The target is acyl carrier protein from Pseudomonadota.

Target sequence: MVTLKQAILDPKSSFGTPQEVMGASNFSLDEKIIILKLWAYDAEQLEIAEEENMTGTDDDMLKHIIDCLSTLEKQKAMS

Starting nanobody, numbered sequentially: QVQLVQSGGGLVQAGGSLRLSCAASVRIDIFLFVGWYRQAPGKQRELVADIFESGRTEYADSGKGRFTISRDNAKNTVYLQMNRLKPEDTAVYYCHAYILIGRLIQAWGQGTQVTVSS

Predicted starting complex, target first:
């Protein structure tokens, strides 16, 4: 349904939540890790911009992404 | 700086084949994806093909079944094999890379002309 390029370039629009990446059966473990790494990068950049504009709602998103990423990286290390 | 150097274009008769190369100044195993775009005169640039770090490939419909993207990590090079070329494949072809190494970097090749004569 969503292509890997779409998932990498706009993960929030593609999945809605980091947990939805975890359940995406059409992507490999390594592909999910890259999606979450890019999403974390995007979320980190948005958080920096929001601090400059004094909004603070995206801290929860970055934490959720990192938690999901940590889970997948543990799974990869156990393979 | 990441540099992408292209080669392999030129003039070819319809039905013929060409292989485009895109050589990177850094190891390509750190690229999230590398792709090929093309732009014909008077038209918008369009995606042709992508190859991802995982080895997954994705193709636009215009070249599906005729074009193959591949890579050789040892040579830091990505290839676009184009078979059964048609005059409508005439365009400038660009390789493009998307890289995350502490920060997000995009790089474009210089472009190579492909001309398919009937």
């Amino acid at each position: 349904m969503v292509t890997l390029k779409q998932a990498i370039l706009d993960p929030k629009s593609s999945f809605g939540t980091p947990q939805e990446v975890m359940g995406a059966s059409n992507f490999s473990l390594d592909e999910k890790i890259i999606i979450l790494k890019l999403w974390a990068y995007d979320a980190e950049q948005l958080e920096i911009a929001e601090e400059e504009n004094m909004t603070g709602t995206d801290d929860d998103m970055l934490k959720h992404i990192i938690d999901c990423l940590s889970t997948l990286e543990k799974q990869k290390a156990m393979s | 700086q990441v540099q992408l150097v292209q080669s392999g274009g030129g003039l070819v008769q319809a039905g013929g084949s060409l292989r485009l190369s895109c050589a990177a100044s850094v190891r390509i195993d750190i690229f999230l994806f590398v792709g090929w775009y093309r732009q014909a005169p008077g038209k918008q640039r369009e995606l042709v093909a992508d190859i991802f770090e995982s080895g997954r490939t994705e193709y636009a419909d215009s070249g599906k079944g005729r074009f193959t993207i591949s890579r050789d990590n040892a040579k830091n090079t990505v290839y676009l094999q184009m078979n059964r070329l048609k005059p409508e494949d005439t365009a400038v072809y660009y390789c493009h890379a998307y890289i995350l190494i502490g920060r997000l970097i995009q790089a474009w090749g210089q472009g190579t002309q492909v001309t398919v004569s009937s």

All structures and effects described here are computed predictions, and none has been checked by experiment.

## Step 1: Glu58 and CDR3

Together, Glu58Ser, Tyr98Pro, Leu100Phe and Leu104Gln are predicted to impair binding. In the starting nanobody, Glu58 of CDR2 hydrogen-bonds to the target backbone at Leu4 and Lys5, while the three CDR3 residues cover target Leu9, Leu38 and Tyr41. The variant cannot be placed reliably, and the starting sequence remains the working design.

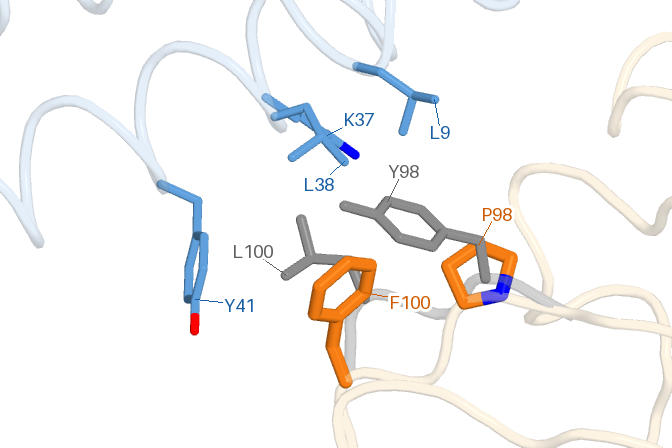
Leu100Phe and Tyr98Pro are overlaid on the earlier pose, with old side chains gray, new ones orange and target Leu9, Lys37, Leu38 and Tyr41 blue. Only one of the repeated predictions is pictured each time, with dashes for its possible hydrogen bonds; the text goes by what most predictions agree on, which may be fewer bonds.

## Step 2: Phe33 and peripheral positions

Phe33Trp, Glu53Arg, Gly102Arg and Ile105Leu are expected to reduce affinity and are discarded. Of the original residues, only Phe33 in CDR1 packs firmly, against target Lys5 and Leu9. Tryptophan might crowd that site, but the variant's pose is uncertain and no change is isolated.

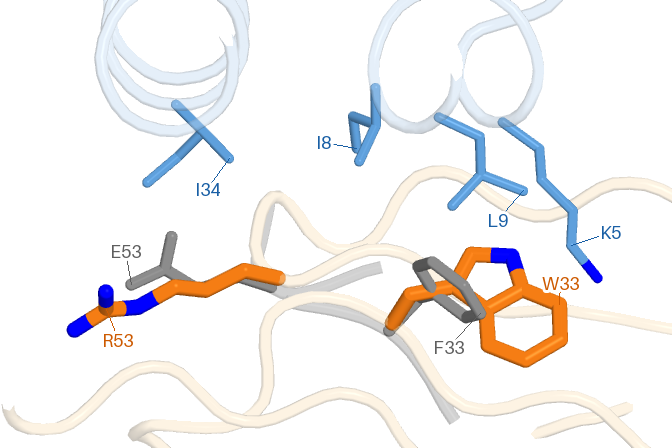
Phe33Trp and Glu53Arg are superimposed on the earlier pose beside target Lys5, Ile8, Leu9 and Ile34.

## Step 3: Leucine at position 56

Arg56Leu alone is predicted to impair binding. This CDR2 arginine lies against target Leu4 and Phe27, hydrogen-bonds to the Asn26 backbone and forms a salt bridge with Glu31. Leucine can supply neither polar interaction, which may explain why no dependable pose emerges. Arg56 stays.

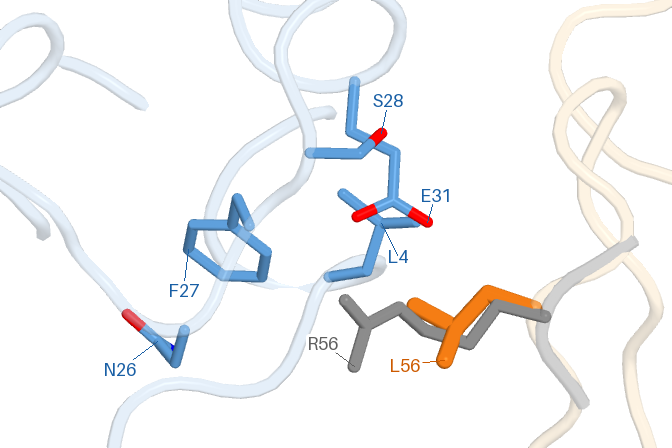
Arg56Leu is overlaid on the earlier pose near target Leu4, Asn26, Phe27 and Glu31.

## Step 4: Changes in all three loops

Combining Phe33Ile, Asp50Gln, Arg103Lys and Leu104Tyr is expected to reduce affinity. Neutral glutamine cannot keep the salt bridge from Asp50 in CDR2 to target Lys5, and isoleucine removes the ring beside that lysine. Either loss could matter, although the new contacts are unresolved. None of these changes is kept.

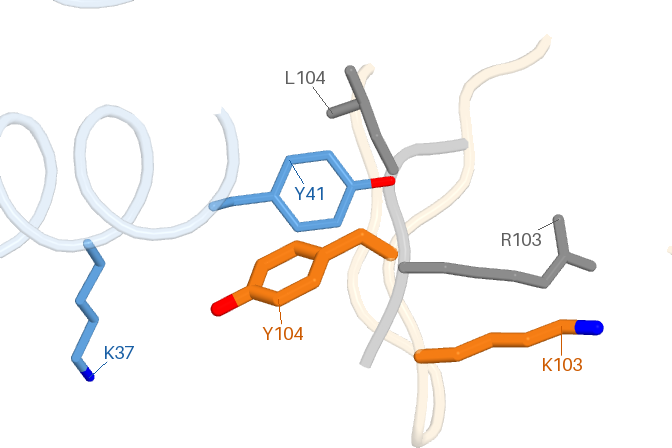
Leu104Tyr and Arg103Lys are set on the earlier pose beside target Lys37 and Tyr41.

## Step 5: Leu32 and polar CDR2 residues

Leu32Val, Asp50Arg, Glu53Leu and Ser54Asn are jointly predicted to impair binding and are set aside. Reversing the charge at position 50 may repel target Lys5, and replacing Ser54 may disturb its hydrogen bond to target Glu31. Without a trustworthy pose, both explanations remain conjecture.

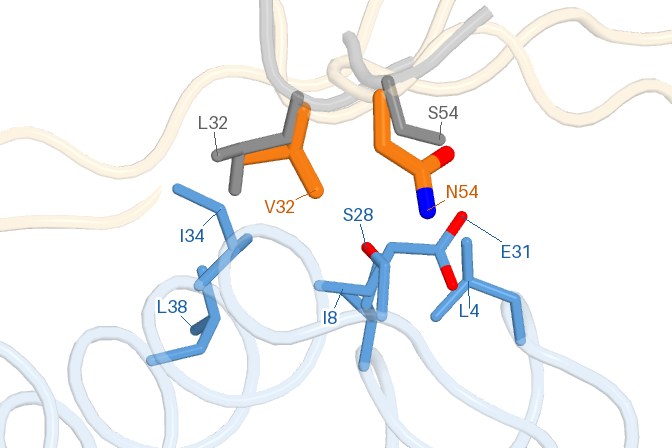
Leu32Val and Ser54Asn are overlaid on the earlier pose near target Glu31, Ile34 and Leu38.

## Step 6: Valine at position 33

On its own, Phe33Val is expected to reduce affinity. The phenyl ring rests on target Lys5 and Leu9, whereas the valine variant has no well-defined placement. A short, branched side chain probably cannot span the same surface, and Phe33 is retained.

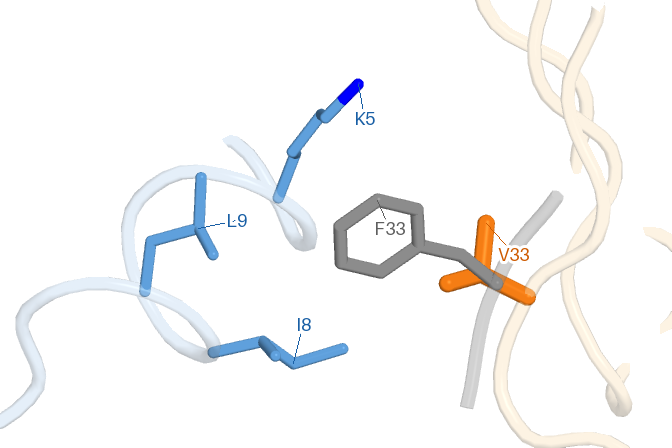
Phe33Val is shown with target Lys5, Ile8 and Leu9.

## Step 7: Tyrosine at position 52

Phe52Tyr is predicted to impair binding. Phe52 in CDR2 nestles against target Leu4, Lys5 and Ile8, and adding just a hydroxyl leaves the pose uncertain. This largely nonpolar site may lack the room or the hydrogen-bonding partner that the group needs, so phenylalanine remains.

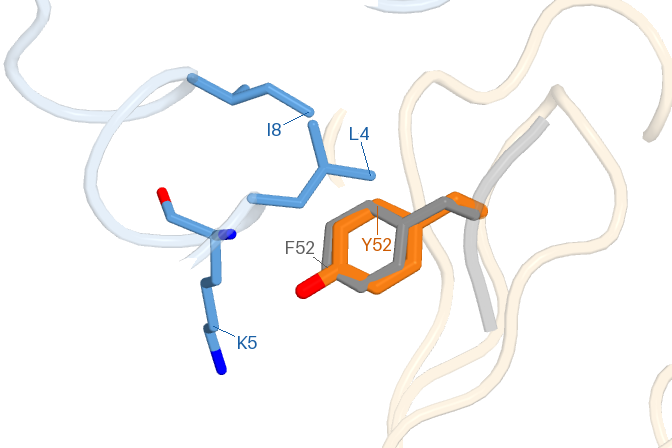
Phe52Tyr appears beside target Leu4, Lys5 and Ile8.

## Step 8: Smaller side chains

The set Leu32Val, Phe52Leu, Ser54Gly and Leu100Gly is expected to reduce affinity and is dropped. Each change trims a side chain that meets the target's helices, including Leu32 and Leu100 around target Leu38. Lost packing is a plausible cause, though no reliable complex is available to show it.

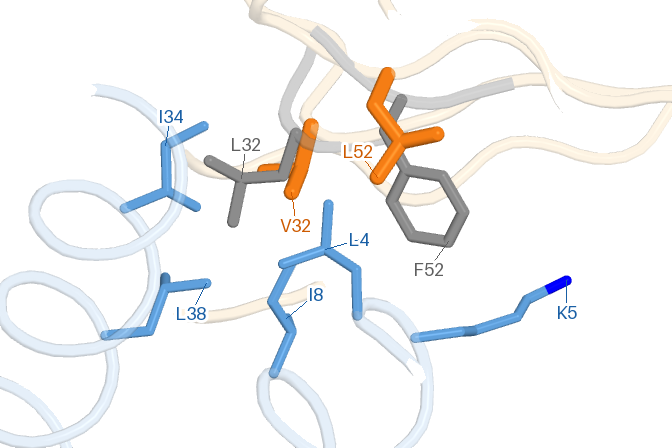
Phe52Leu and Leu32Val are drawn with target Leu4, Lys5, Ile8, Ile34 and Leu38.

## Step 9: Aromatic and charged positions

Introduced together, Phe52Asp, Arg56Tyr, Tyr98Phe and Arg103Ala are predicted to impair binding. Aspartate would bring a charge to nonpolar target Leu4 and Ile8, while tyrosine cannot reproduce the Arg56 salt bridge to target Glu31. The variant's arrangement is unresolved, and the working design stands.

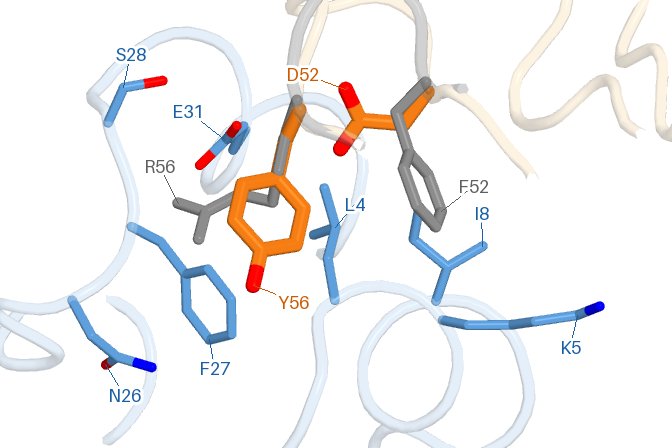
Arg56Tyr and Phe52Asp are superimposed on the earlier pose near target Leu4, Ile8, Asn26 and Glu31.

## Step 10: Tyrosine at position 102

Gly102Tyr is expected to reduce affinity and is not adopted. This CDR3 glycine only grazes target Tyr41, and the variant cannot be positioned with confidence, so the contacts do not explain the result.

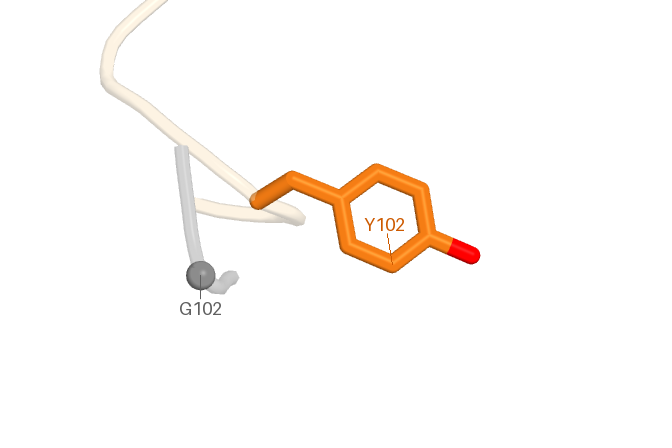
Gly102Tyr is shown with no target residue near enough to draw.

## Step 11: Arginine at position 32

The CDR1 change Leu32Arg is predicted to impair binding. Leucine sits against target Ile34 and Leu38, where burying a charge would probably be costly. No convincing pose is found with arginine, and Leu32 is kept.

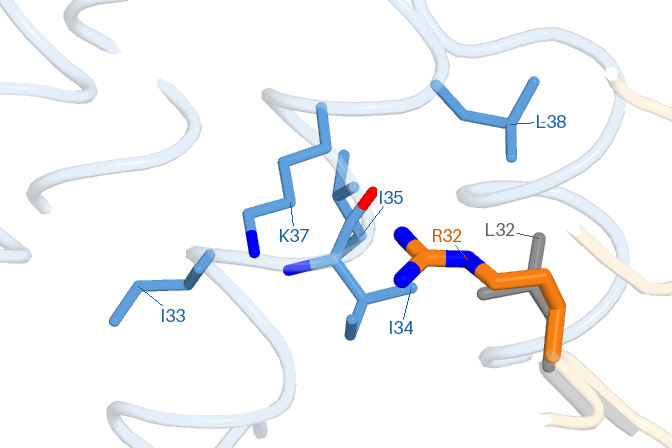
Leu32Arg is overlaid on the earlier pose near target Ile34, Lys37 and Leu38.

## Step 12: Arginine at position 104

The CDR3 change Leu104Arg is predicted to improve binding greatly. Leucine lies against target Tyr41 and hydrogen-bonds to it through the binder's backbone. Arginine instead forms a salt bridge with target Asp42 and hydrogen-bonds to the target backbone at Ile8 and Leu9. Its long side chain and charged tip appear well suited to linking these helical segments.

Elsewhere, binder Leu32 and Tyr98 gain packing with target Ile8, and binder Glu53 replaces Leu32 against target Ile34. Binder Asp50 loses its packing with target Lys5, and binder Glu58 its hydrogen bond to target Leu4. Arg104 enters the working design.

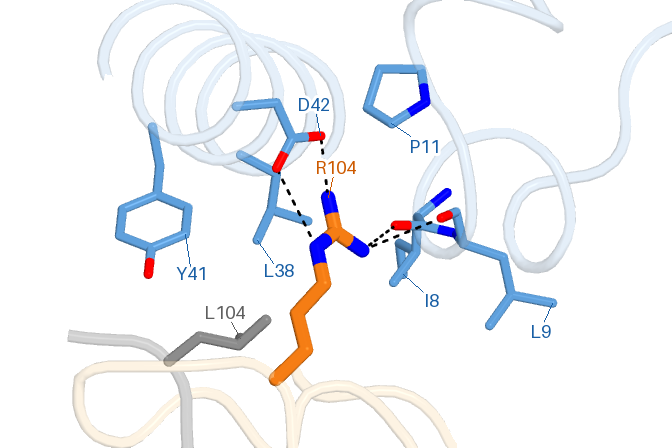
Leu104Arg is shown among target Ile8, Leu9, Tyr41 and Asp42.

## Step 13: Redistributing rings

Relative to the new working design, Phe33Tyr, Phe52Val, Leu100His and Arg104Tyr are expected to reduce affinity sharply. Tyrosine at 104 cannot form the salt bridge to target Asp42, and both phenylalanines touching target Ile8 are altered. These effects cannot be separated, the pose is uncertain, and the set is rejected.

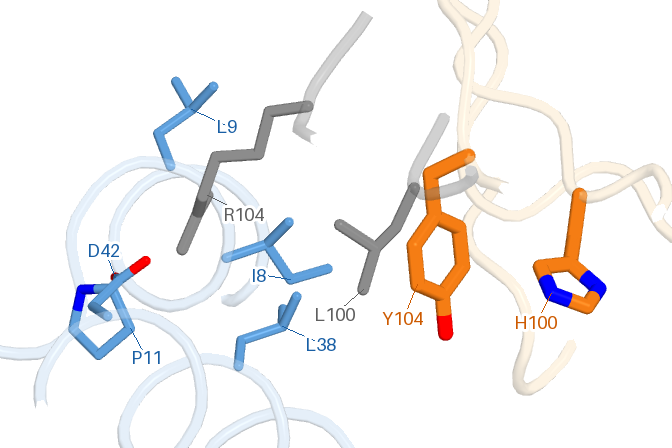
Arg104Tyr and Leu100His are set on the earlier pose near target Ile8, Leu9, Leu38 and Asp42.

## Step 14: Lysine at position 56

Arg56Lys is predicted to impair binding severely. Lysine preserves the charge but only brushes target Leu4, Asn26 and Glu31, where arginine provides packing, a hydrogen bond and a salt bridge. As with leucine in step 3, the likely deficit is the broad, hydrogen-donating guanidinium group. Arg56 is retained.

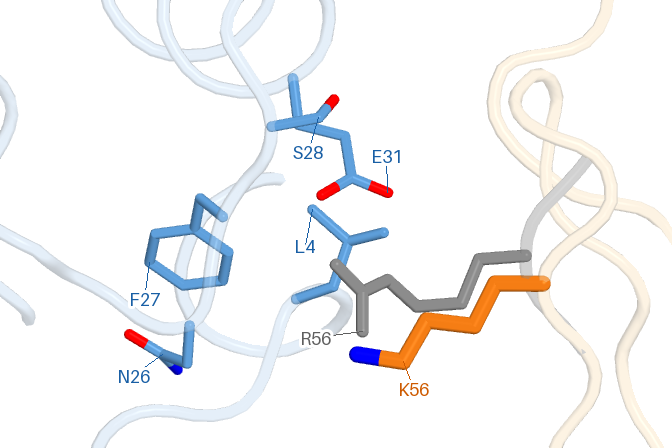
Arg56Lys appears with target Leu4, Asn26 and Glu31.

## Step 15: Glu53 and CDR3

Glu53Leu, Leu100Gln, Gly102Arg and Arg103Gly are together expected to enhance affinity. Leu53 keeps the contact with target Ile34 using a nonpolar side chain, and Gln100 packs against target Leu38, which Leu100 scarcely reaches in the working design. Arg102 preserves a backbone hydrogen bond to target Tyr41, and Gly103 adds another, perhaps because glycine lets the loop adjust.

Binder Arg104 also settles against target Leu38 while losing its hydrogen bond to target Leu9. No single change can be credited, and all four are carried forward.

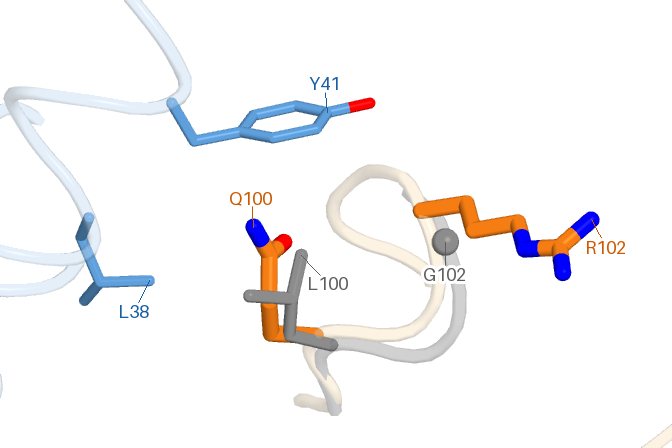
Leu100Gln and Gly102Arg are drawn beside target Leu38 and Tyr41.

## Step 16: Paired changes in CDR2 and CDR3

Ser54Lys, Arg56Ile, Arg102Trp and Gly103Asp are predicted to impair binding substantially and are discarded. They replace the residues that engage target Glu31 and those whose backbones bond to target Tyr41. No reliable pose results, but steps 3 and 14 suggest that losing Arg56 contributes.

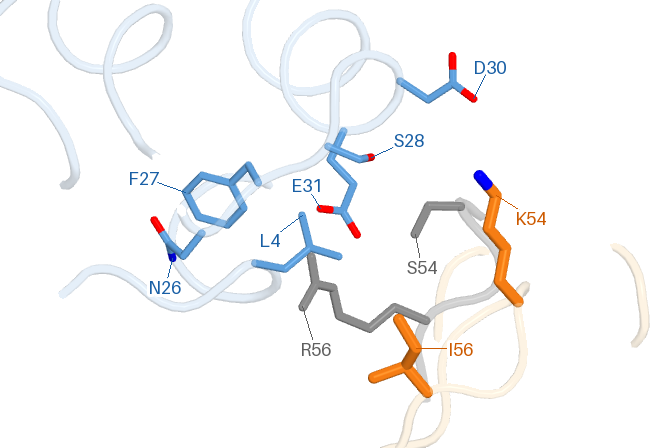
Arg56Ile and Ser54Lys are shown near target Leu4, Asn26, Asp30 and Glu31.

## Step 17: Relocating aromatic side chains

As a group, Phe52Gln, Ser54Tyr, Gln100Phe and Arg102Leu are expected to reduce affinity markedly. Gln52 only skims target Leu4 and Lys5, and neither it nor binder Phe33 packs against target Ile8. Tyr54 lies on target Asp30 and Glu31 without serine's hydrogen bond, and the backbone bonds from positions 102 and 103 to target Tyr41 disappear. New packing of Phe100 on that tyrosine and a salt bridge from binder Glu58 to target Lys5 apparently cannot compensate, so the working design is unchanged.

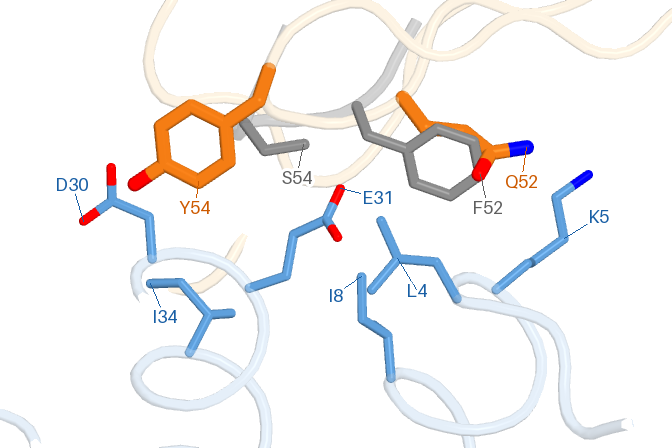
Ser54Tyr and Phe52Gln appear with target Leu4, Lys5, Ile8, Asp30 and Glu31.

## Step 18: Neutral polar side chains

Phe52Tyr, Arg56Gln, Gly103Asn and Arg104Ser are predicted to impair binding greatly and are not kept. The variant has no dependable pose. It lacks the arginines that pair with target Glu31 and Asp42 and repeats the unfavourable change of step 7, so several losses probably combine.

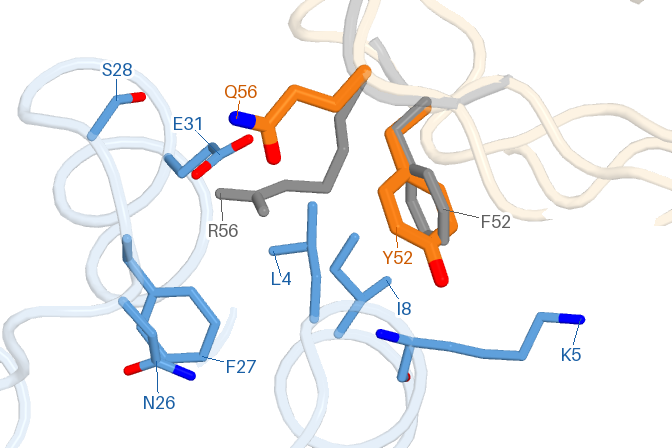
Arg56Gln and Phe52Tyr are overlaid on the earlier pose near target Leu4, Ile8, Asn26 and Glu31.

## The resulting design

The best design carries Glu53Leu, Leu100Gln, Gly102Arg, Arg103Gly and Leu104Arg, and is predicted to bind far better than the starting nanobody.

Final sequence: QVQLVQSGGGLVQAGGSLRLSCAASVRIDIFLFVGWYRQAPGKQRELVADIFLSGRTEYADSGKGRFTISRDNAKNTVYLQMNRLKPEDTAVYYCHAYIQIRGRIQAWGQGTQVTVSS

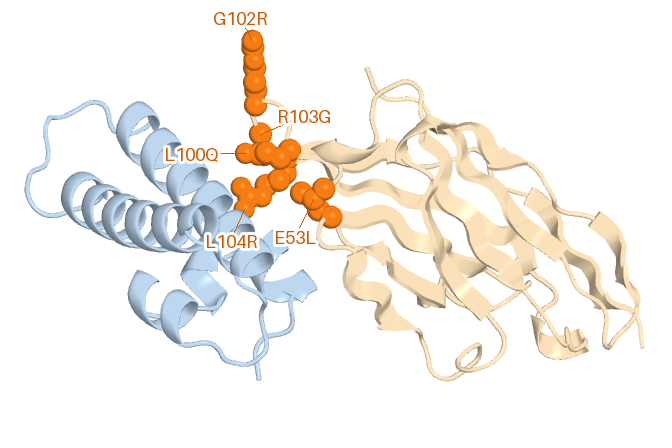
The final complex shows the target in pale blue and the binder in pale orange, with side chains that differ from the start as orange spheres.

The predictions favour a nonpolar centre flanked by arginines. Binder Leu32, Phe33, Phe52 and Tyr98 gather around target Ile8, while binder Asp50 pairs with target Lys5. Arg56 and Arg104 each join a target carboxylate, Glu31 and Asp42 respectively, to the target backbone, and the small Ser54 also hydrogen-bonds to that glutamate. Leu53, Gln100, Arg102 and Gly103 line target Ile34, Leu38 and Tyr41, but are supported only as a group.

The single changes argue against arginine at position 32, a small side chain at 33, an added hydroxyl at 52 and tyrosine at 102. At position 56 they argue against giving up arginine, even for a residue of the same charge.